Mutating a nanobody against a plasmid stabilization protein

An isoleucine on the face of a helix marks the center of this site, where several side chains of the starting nanobody converge. The target is a plasmid stabilization system protein from the Microgenomates group, possibly a single domain of it. All structures here are computed, so every effect on binding is a prediction and not a measurement.

Target sequence: MRITPSTQFDEDLENLSKKDNILLKRVIKTLSLLGENPRHPSLRLHKLIVEGVHSVSVTMKVRIIFRIRNNEAILLRIGNHDEVY

Starting nanobody: DVQLVESGGGLVQAGGSLRLSCAASGFTFSKAAMYWGRQAPGKGREWVSGINRGGDFTAYASSVKGRFTISRDNAKNTLYLQMNNLKPEDTALYYCVKPSPGTEDDDDDDDPIDYWGQGTQVTVSS

In silico complex, binder last:
């Protein structure tokens, strides 16, 4: 599955990771797993109320919000669990 | 089992360019995220850049963003780092890194079970 970040996702990630490369490393691992198997248990995939929108875990507190279509994951947002729901 | 062999380092003047390569074996390269790391003299290890398994998502440490480009060729089991506009502070031993085994998403990025190659030296003179 291809991965396509949106402008808003890029801004979210830049804000979250300004001083900490650990989050960047984890996002890369999460996106590799998402591309291989979106149903992998460690992703904690959730279908959201908005049609076609899903979330996966990066850490216990940080999630990625994305839309799936045509074998592509369009990354919409990244942030703390409480902030992106 | 995992082998990572870096090459392409050397001596270059500031403002110059180098392209590093990493030949990978002993695992399914096309299913693994990959990183570049470096260690400058007298300093700890520093993450430089990372790429997801498909190559469609990349990230960079702020110190190299806009100057370095990570890429991969899954058909050749090879990871690359294009380094442009090199600065003396880029002088370091550069390592190809395979993050922790793919069957477990361990959040401990300082874990010594990450696989590091032997490194290739990059020296940037002013």
């Amino acid at each position: 599955m291809r991965i396509t970040p949106s402008t808003q996702f890029d801004e979210d990630l830049e804000n979250l990771s300004k001083k900490d490369n650990i989050l960047l490393k984890r996002v890369i691992k999460t996106l590799s797993l998402l591309g291989e198997n979106p149903r992998h248990p460690s992703l904690r995939l959730h279908k959201l109320i908005v049609e076609g929108v899903h979330s996966v875990s990066v850490t216990m507190k940080v999630r990625i919000i994305f839309r799936i279509r045509n074998n592509e994951a369009i990354l919409l947002r990244i942030g703390n669990h409480d902030e992106v729901y | 089992d995992v082998q990572l062999v870096e090459s392409g380092g050397g001596l270059v003047q500031a403002g110059g360019s180098l392209r590093l390569s990493c030949a990978a074996s002993g695992f399914t390269f096309s299913k693994a995220a990959m990183y570049w790391g470096r260690q400058a003299p007298g300093k700890g290890r520093e993450w430089v850049s990372g790429i997801n398994r498909g190559g469609d998502f990349t990230a960079y440490a702020s110190s190299v963003k806009g100057r370095f480009t990570i890429s991969r060729d899954n058909a050749k089991n090879t990871l690359y780092l294009q380094m442009n506009n090199l600065k003396p502070e880029d002088t370091a031993l550069y390592y190809c890194v395979k993050p922790s085994p793919g069957t477990e998403d361990d959040d401990d990025d300082d874990d010594p079970i990450d696989y590091w190659g032997q490194g290739t030296q990059v020296t940037v003179s002013s």

Numbering runs sequentially along each chain, without an antibody scheme. The isoleucine is target I28, flanked on its helix by K25, K29, L31 and S32. The starting design is the first lead, and each candidate mutates the current lead and is compared with it.

The first candidate combines R53Y, D56M, P99E and D106E. Binder R53 touches target S32, G35 and E36, D56 hydrogen bonds to the backbone of target I3, P99 rests on target K29, and D106 has no steady partner. Predicted affinity falls sharply. No reliable binding arrangement emerges, and no single mutation can be blamed.

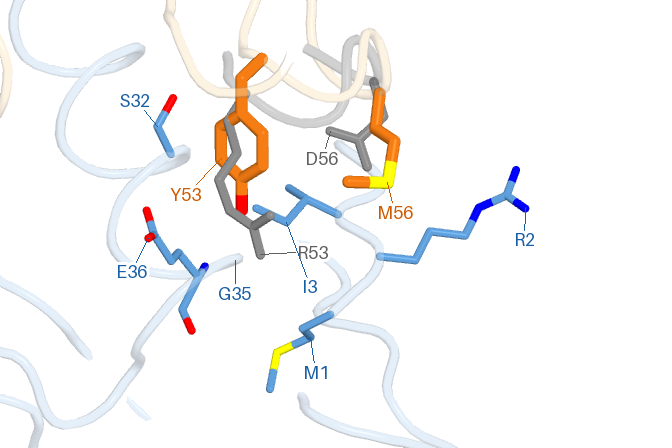
R53Y and D56M near target I3, S32 and E36, with old side chains gray, new ones orange and target residues blue. Dashes in these pictures mark polar contacts in a single prediction; the text goes by what most predictions agree on, which may be fewer bonds.

D56N alone removes the charge from the CDR2 aspartate that lies against target I3. The predicted effect is strongly negative. The model cannot place the nanobody with confidence, and the contacts do not explain why so small a change costs so much.

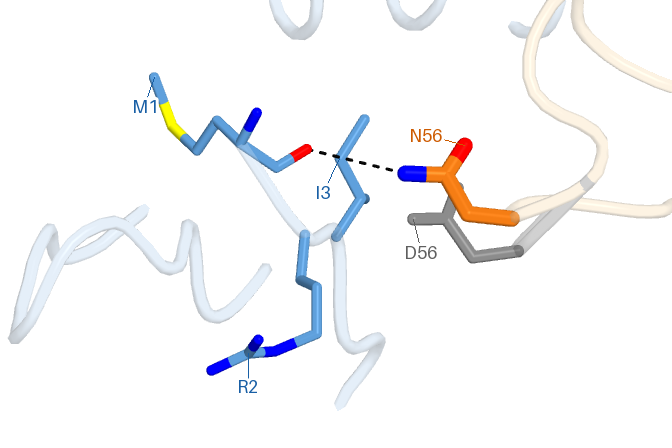
D56N beside target M1, R2 and I3.

R53K keeps a positive charge at the binder position that packs on target S32 and E36 and hydrogen bonds to S32 and G35. Predicted affinity drops steeply. The docking becomes uncertain, perhaps because lysine lacks arginine's broad, flat tip and its multiple hydrogen bond donors.

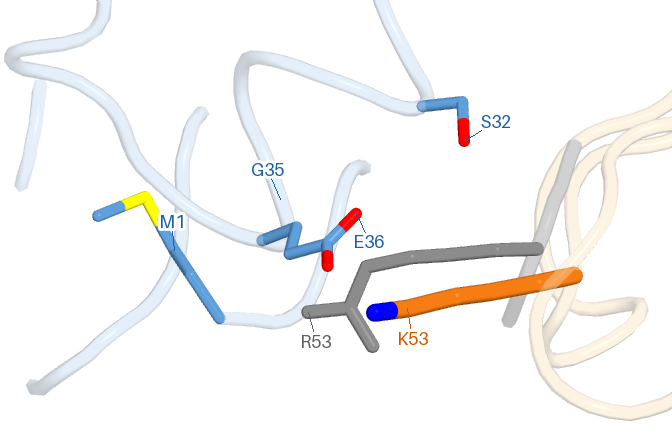
R53K near target S32, G35 and E36.

Y35S shrinks a CDR1 tyrosine that covers target K25, I28 and K29 and hydrogen bonds to the K25 backbone. It is predicted to be very damaging. No dependable complex results, plausibly because serine is too short to replace the ring's packing.

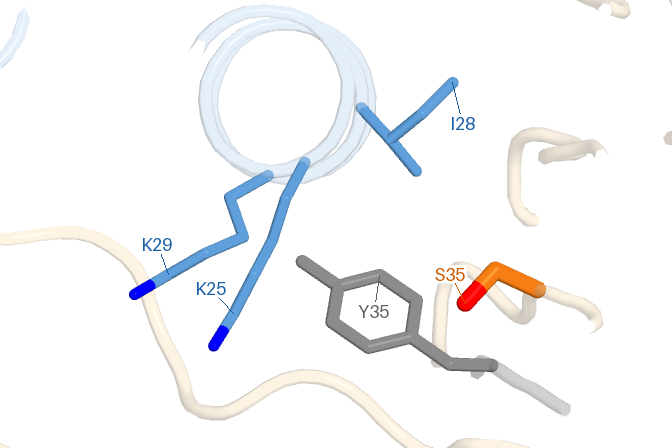
Y35S facing target K25, I28 and K29.

K31W puts a large ring in place of a binder lysine that only grazes target E36. Predicted affinity decreases greatly. The binding mode is unresolved, though bulk or lost attraction to the glutamate could be responsible.

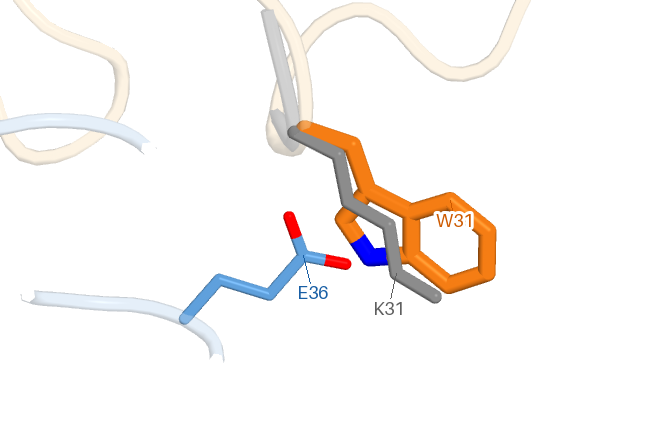
K31W near target E36, with the variant laid onto the earlier design's pose.

Y35D, G50K, D56I and D109Y come together. Besides binder Y35 on the helix and D56 at target I3, they replace G50 and D109, which brush target I28 and R26 respectively. The predicted effect is heavily negative. There is no trustworthy structure to inspect, but placing two charges beside the greasy I28 may be costly.

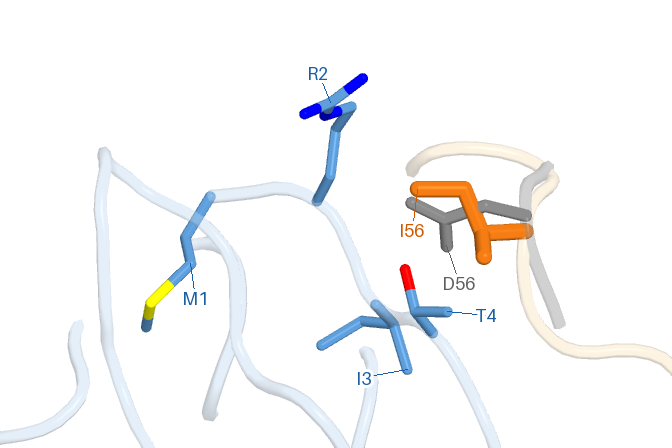
D56I near target M1, R2, I3 and T4, with the variant laid onto the earlier design's pose.

The next candidate carries A33Y, N52W and D109M. Binder A33 lightly touches target I28 and S32, N52 rests on S32, and D109 skims target R26. Predicted affinity falls a long way. The nanobody finds no convincing placement, possibly because two large rings crowd the same stretch of helix.

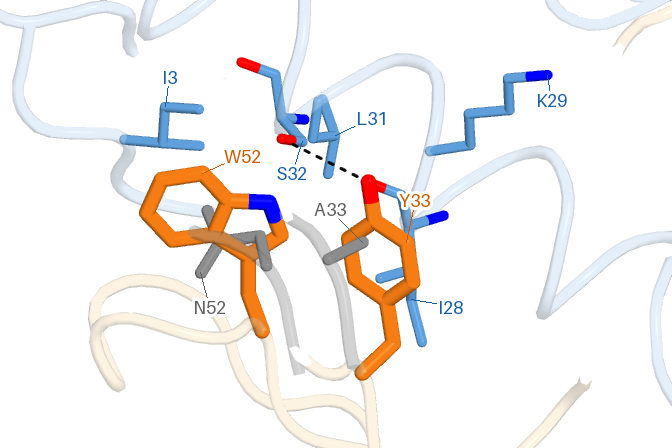
N52W and A33Y around target I28, L31 and S32.

A33D, F57Y and G102D alter that same alanine, a CDR2 phenylalanine lying on target F9, V27, I28 and L31, and a CDR3 glycine without a steady contact. Predicted affinity increases, and this becomes the current lead. Binder D33 packs on I28 and hydrogen bonds to S32, Y57 adds target P5, and D102 forms a salt bridge with K29. Binder R53 gains a hydrogen bond to S32, while Y35 loses its bond to K25 and W47 and P99 each lose a packing contact. The new polar pairings probably help, but the credit cannot be divided.

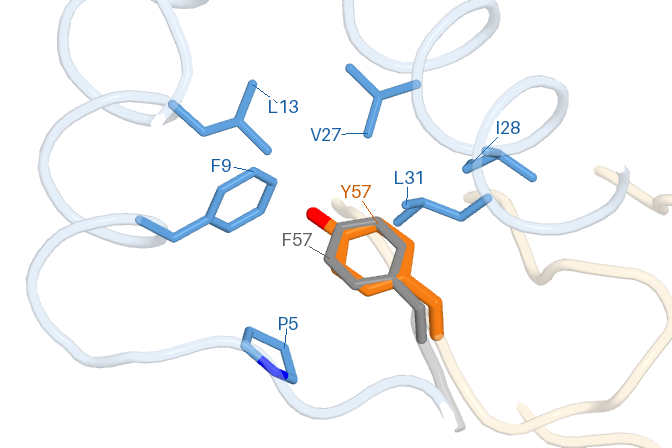
F57Y among target P5, F9, V27, I28 and L31.

G50F, Y57L and A59V replace the binder glycine near I28, the tyrosine in the hydrophobic patch, and an alanine on target L24 and I28. The set is predicted to be severely damaging. No clear pose is found. Leucine may underfill the patch, or the two enlarged residues may crowd I28.

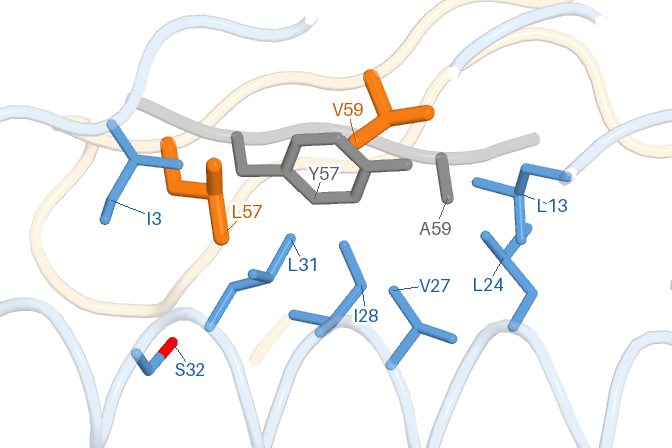
Y57L and A59V near target L24, V27, I28 and L31.

Y57W alone enlarges the ring that touches target P5, F9, V27, I28 and L31. Predicted affinity decreases sharply. The model no longer settles on a complex, which suggests that the patch cannot accommodate a double ring.

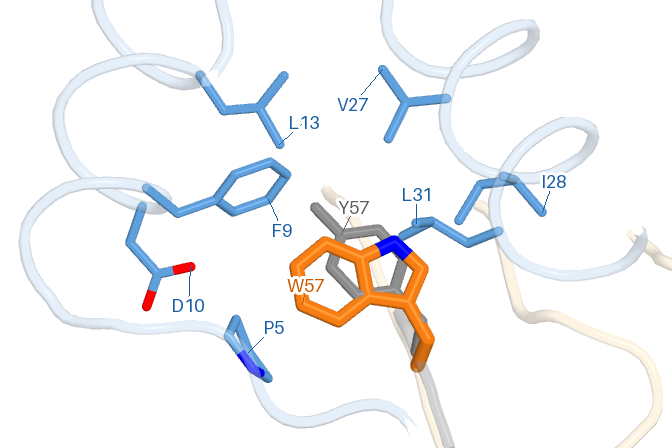
Y57W near target P5, F9, V27, I28 and L31.

Y35F, N52S and D56P change the binder ring on K25 and I28, an asparagine now only skirting I28, L31 and S32, and the aspartate at I3. They are predicted to be tolerated, with no clear gain, so the lead stays. Binder F35 keeps the ring's packing, S52 makes little contact and P56 has no steady partner. The nanobody shifts, and new hydrogen bonds from its W47 to target N21 and its T103 to K29 may offset those lost from R53 to S32.

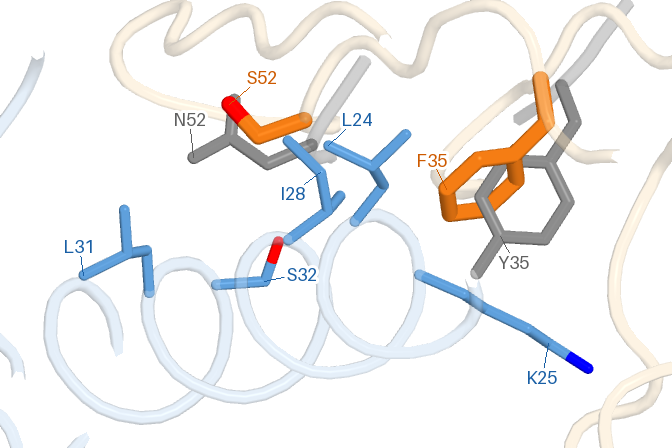
Y35F and N52S along target K25, I28, L31 and S32.

D56N is now tried on the current lead, again replacing the aspartate bonded to the I3 backbone. Predicted affinity rises, and the mutation is kept. Binder N56 still packs on I3 but hydrogen bonds to the backbone of target M1, and Y57 also reaches I3. Since this mutation hurt the starting design, its effect seems to depend on the surrounding residues, perhaps including Y57.

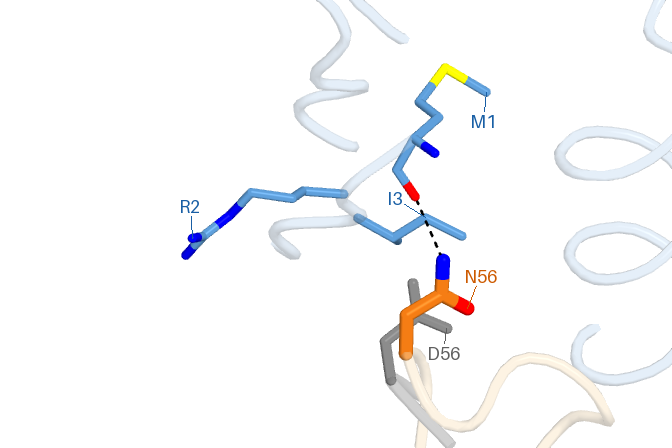
D56N next to target M1, R2 and I3.

G55W, N56D and Y57L replace a binder glycine with no steady contact, the asparagine bonded to M1, and the tyrosine whose patch now includes target I3 and L75. The predicted effect is strongly negative. The complex is poorly defined. Losing the ring is one plausible cause, and losing a flexible loop glycine is another.

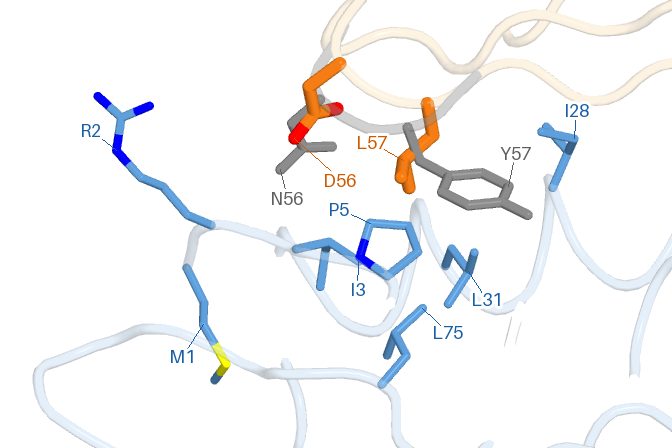
Y57L and N56D near target M1, I3, P5, I28, L31 and L75.

N52L, G54K, P99G and D102F form the next candidate. Binder N52 now packs on I28, G54 and P99 lack steady contacts, and D102 holds the salt bridge to K29. The combination is predicted to be advantageous and becomes the current lead. L52 covers target I28, L31 and S32, while F102 lies on target K29, L33, H40 and S42. K54 only grazes target E36, G99 has no steady partner, and binder R53 trades some contact with S32 for packing on E36. Broader nonpolar packing probably outweighs the lost salt bridge, although no mutation is isolated.

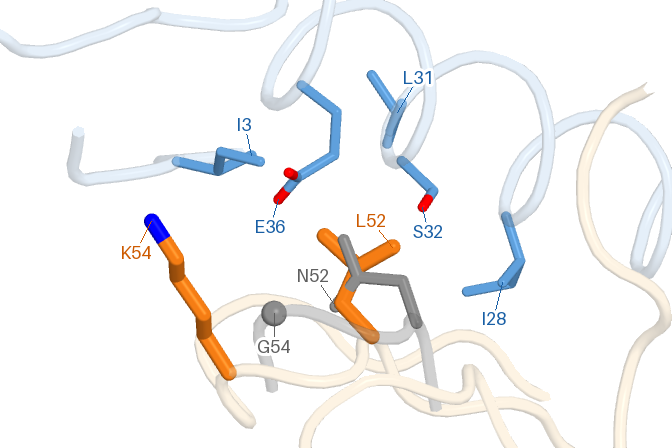
N52L and G54K near target I28, L31, S32 and E36.

D33T, L52Y and Y57F change three binder residues around I28: the aspartate bonded to S32, the leucine on the helix and the tyrosine in the patch. Predicted affinity falls steeply. T33 keeps the aspartate's contacts and F57 keeps most of the tyrosine's, but Y52 leaves I28 and L31 for I3. Binder N56 also loses its bond to M1, and F102 leaves H40. Poorer coverage of the helix at position 52 is a possible cause, though not a separable one.

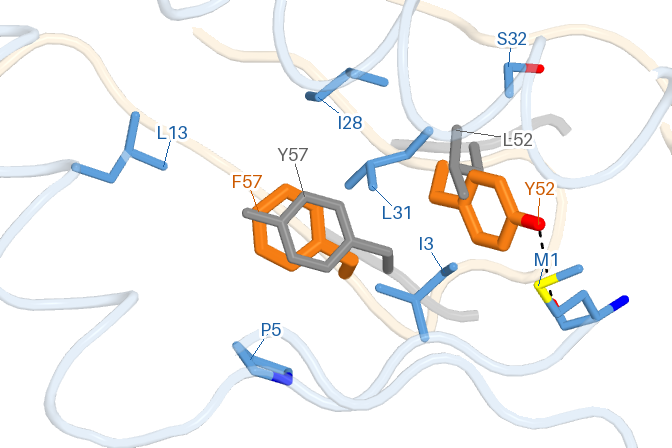
Y57F and L52Y near target I3, P5, I28, L31 and S32.

N56D restores aspartate in place of the binder asparagine bonded to the M1 backbone. Predicted affinity is essentially unchanged, and the lead stays. D56 bonds to the I3 backbone instead, and L52 gains I3, while Y57 loses V27 and L75 and F102 loses H40. In this setting, one backbone hydrogen bond appears about as useful as the other.

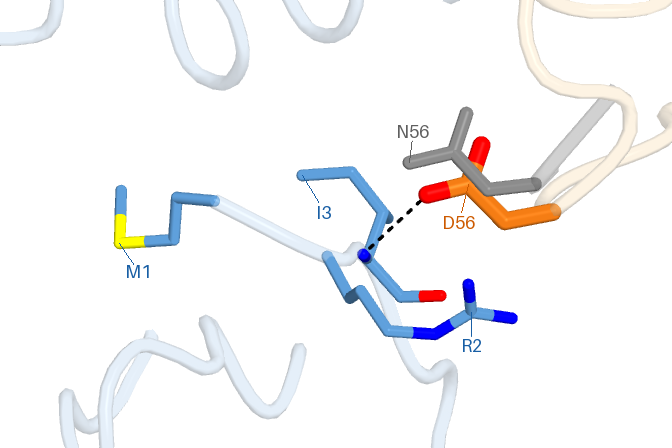
N56D alongside target M1, R2 and I3.

The best design overall carries A33D, N52L, G54K, D56N, F57Y, P99G and G102F. Its modeled interface is confident, and its predicted affinity is far above that of the start.

Final nanobody: DVQLVESGGGLVQAGGSLRLSCAASGFTFSKADMYWGRQAPGKGREWVSGILRKGNYTAYASSVKGRFTISRDNAKNTLYLQMNNLKPEDTALYYCVKGSPFTEDDDDDDDPIDYWGQGTQVTVSS

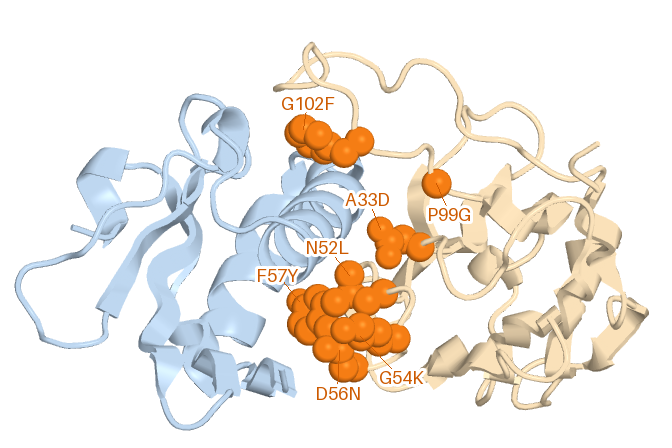
The final complex, with the target pale blue, the binder pale orange and side chains that differ from the start as orange spheres.

The predictions favor a binder that surrounds target I28 with well-fitted side chains. That means a single aromatic ring at binder 57 for the patch around target P5, V27 and L31, and another at binder 35 over K25 and I28, where the hydroxyl appears dispensable. The best design adds leucine at 52 and phenylalanine at 102, the latter reaching target L33 and H40, while its framework W47 rests on target N21, I22 and K25.

Polar groups complete the modeled interface. Binder D33 and R53 hydrogen bond to target S32, binder D111 and D114 pair with target K29 and K25, and binder K65 pairs with target D10. Asparagine or aspartate at 56 can engage the target's N-terminal backbone, with the preference depending on context.

The predictions argue against tryptophan at 31 or 57, serine at 35 and lysine at 53, each tested alone in one background. Leucine at 57 and large rings at 33, 50 or 52 also look unfavorable, though they appear only alongside other mutations.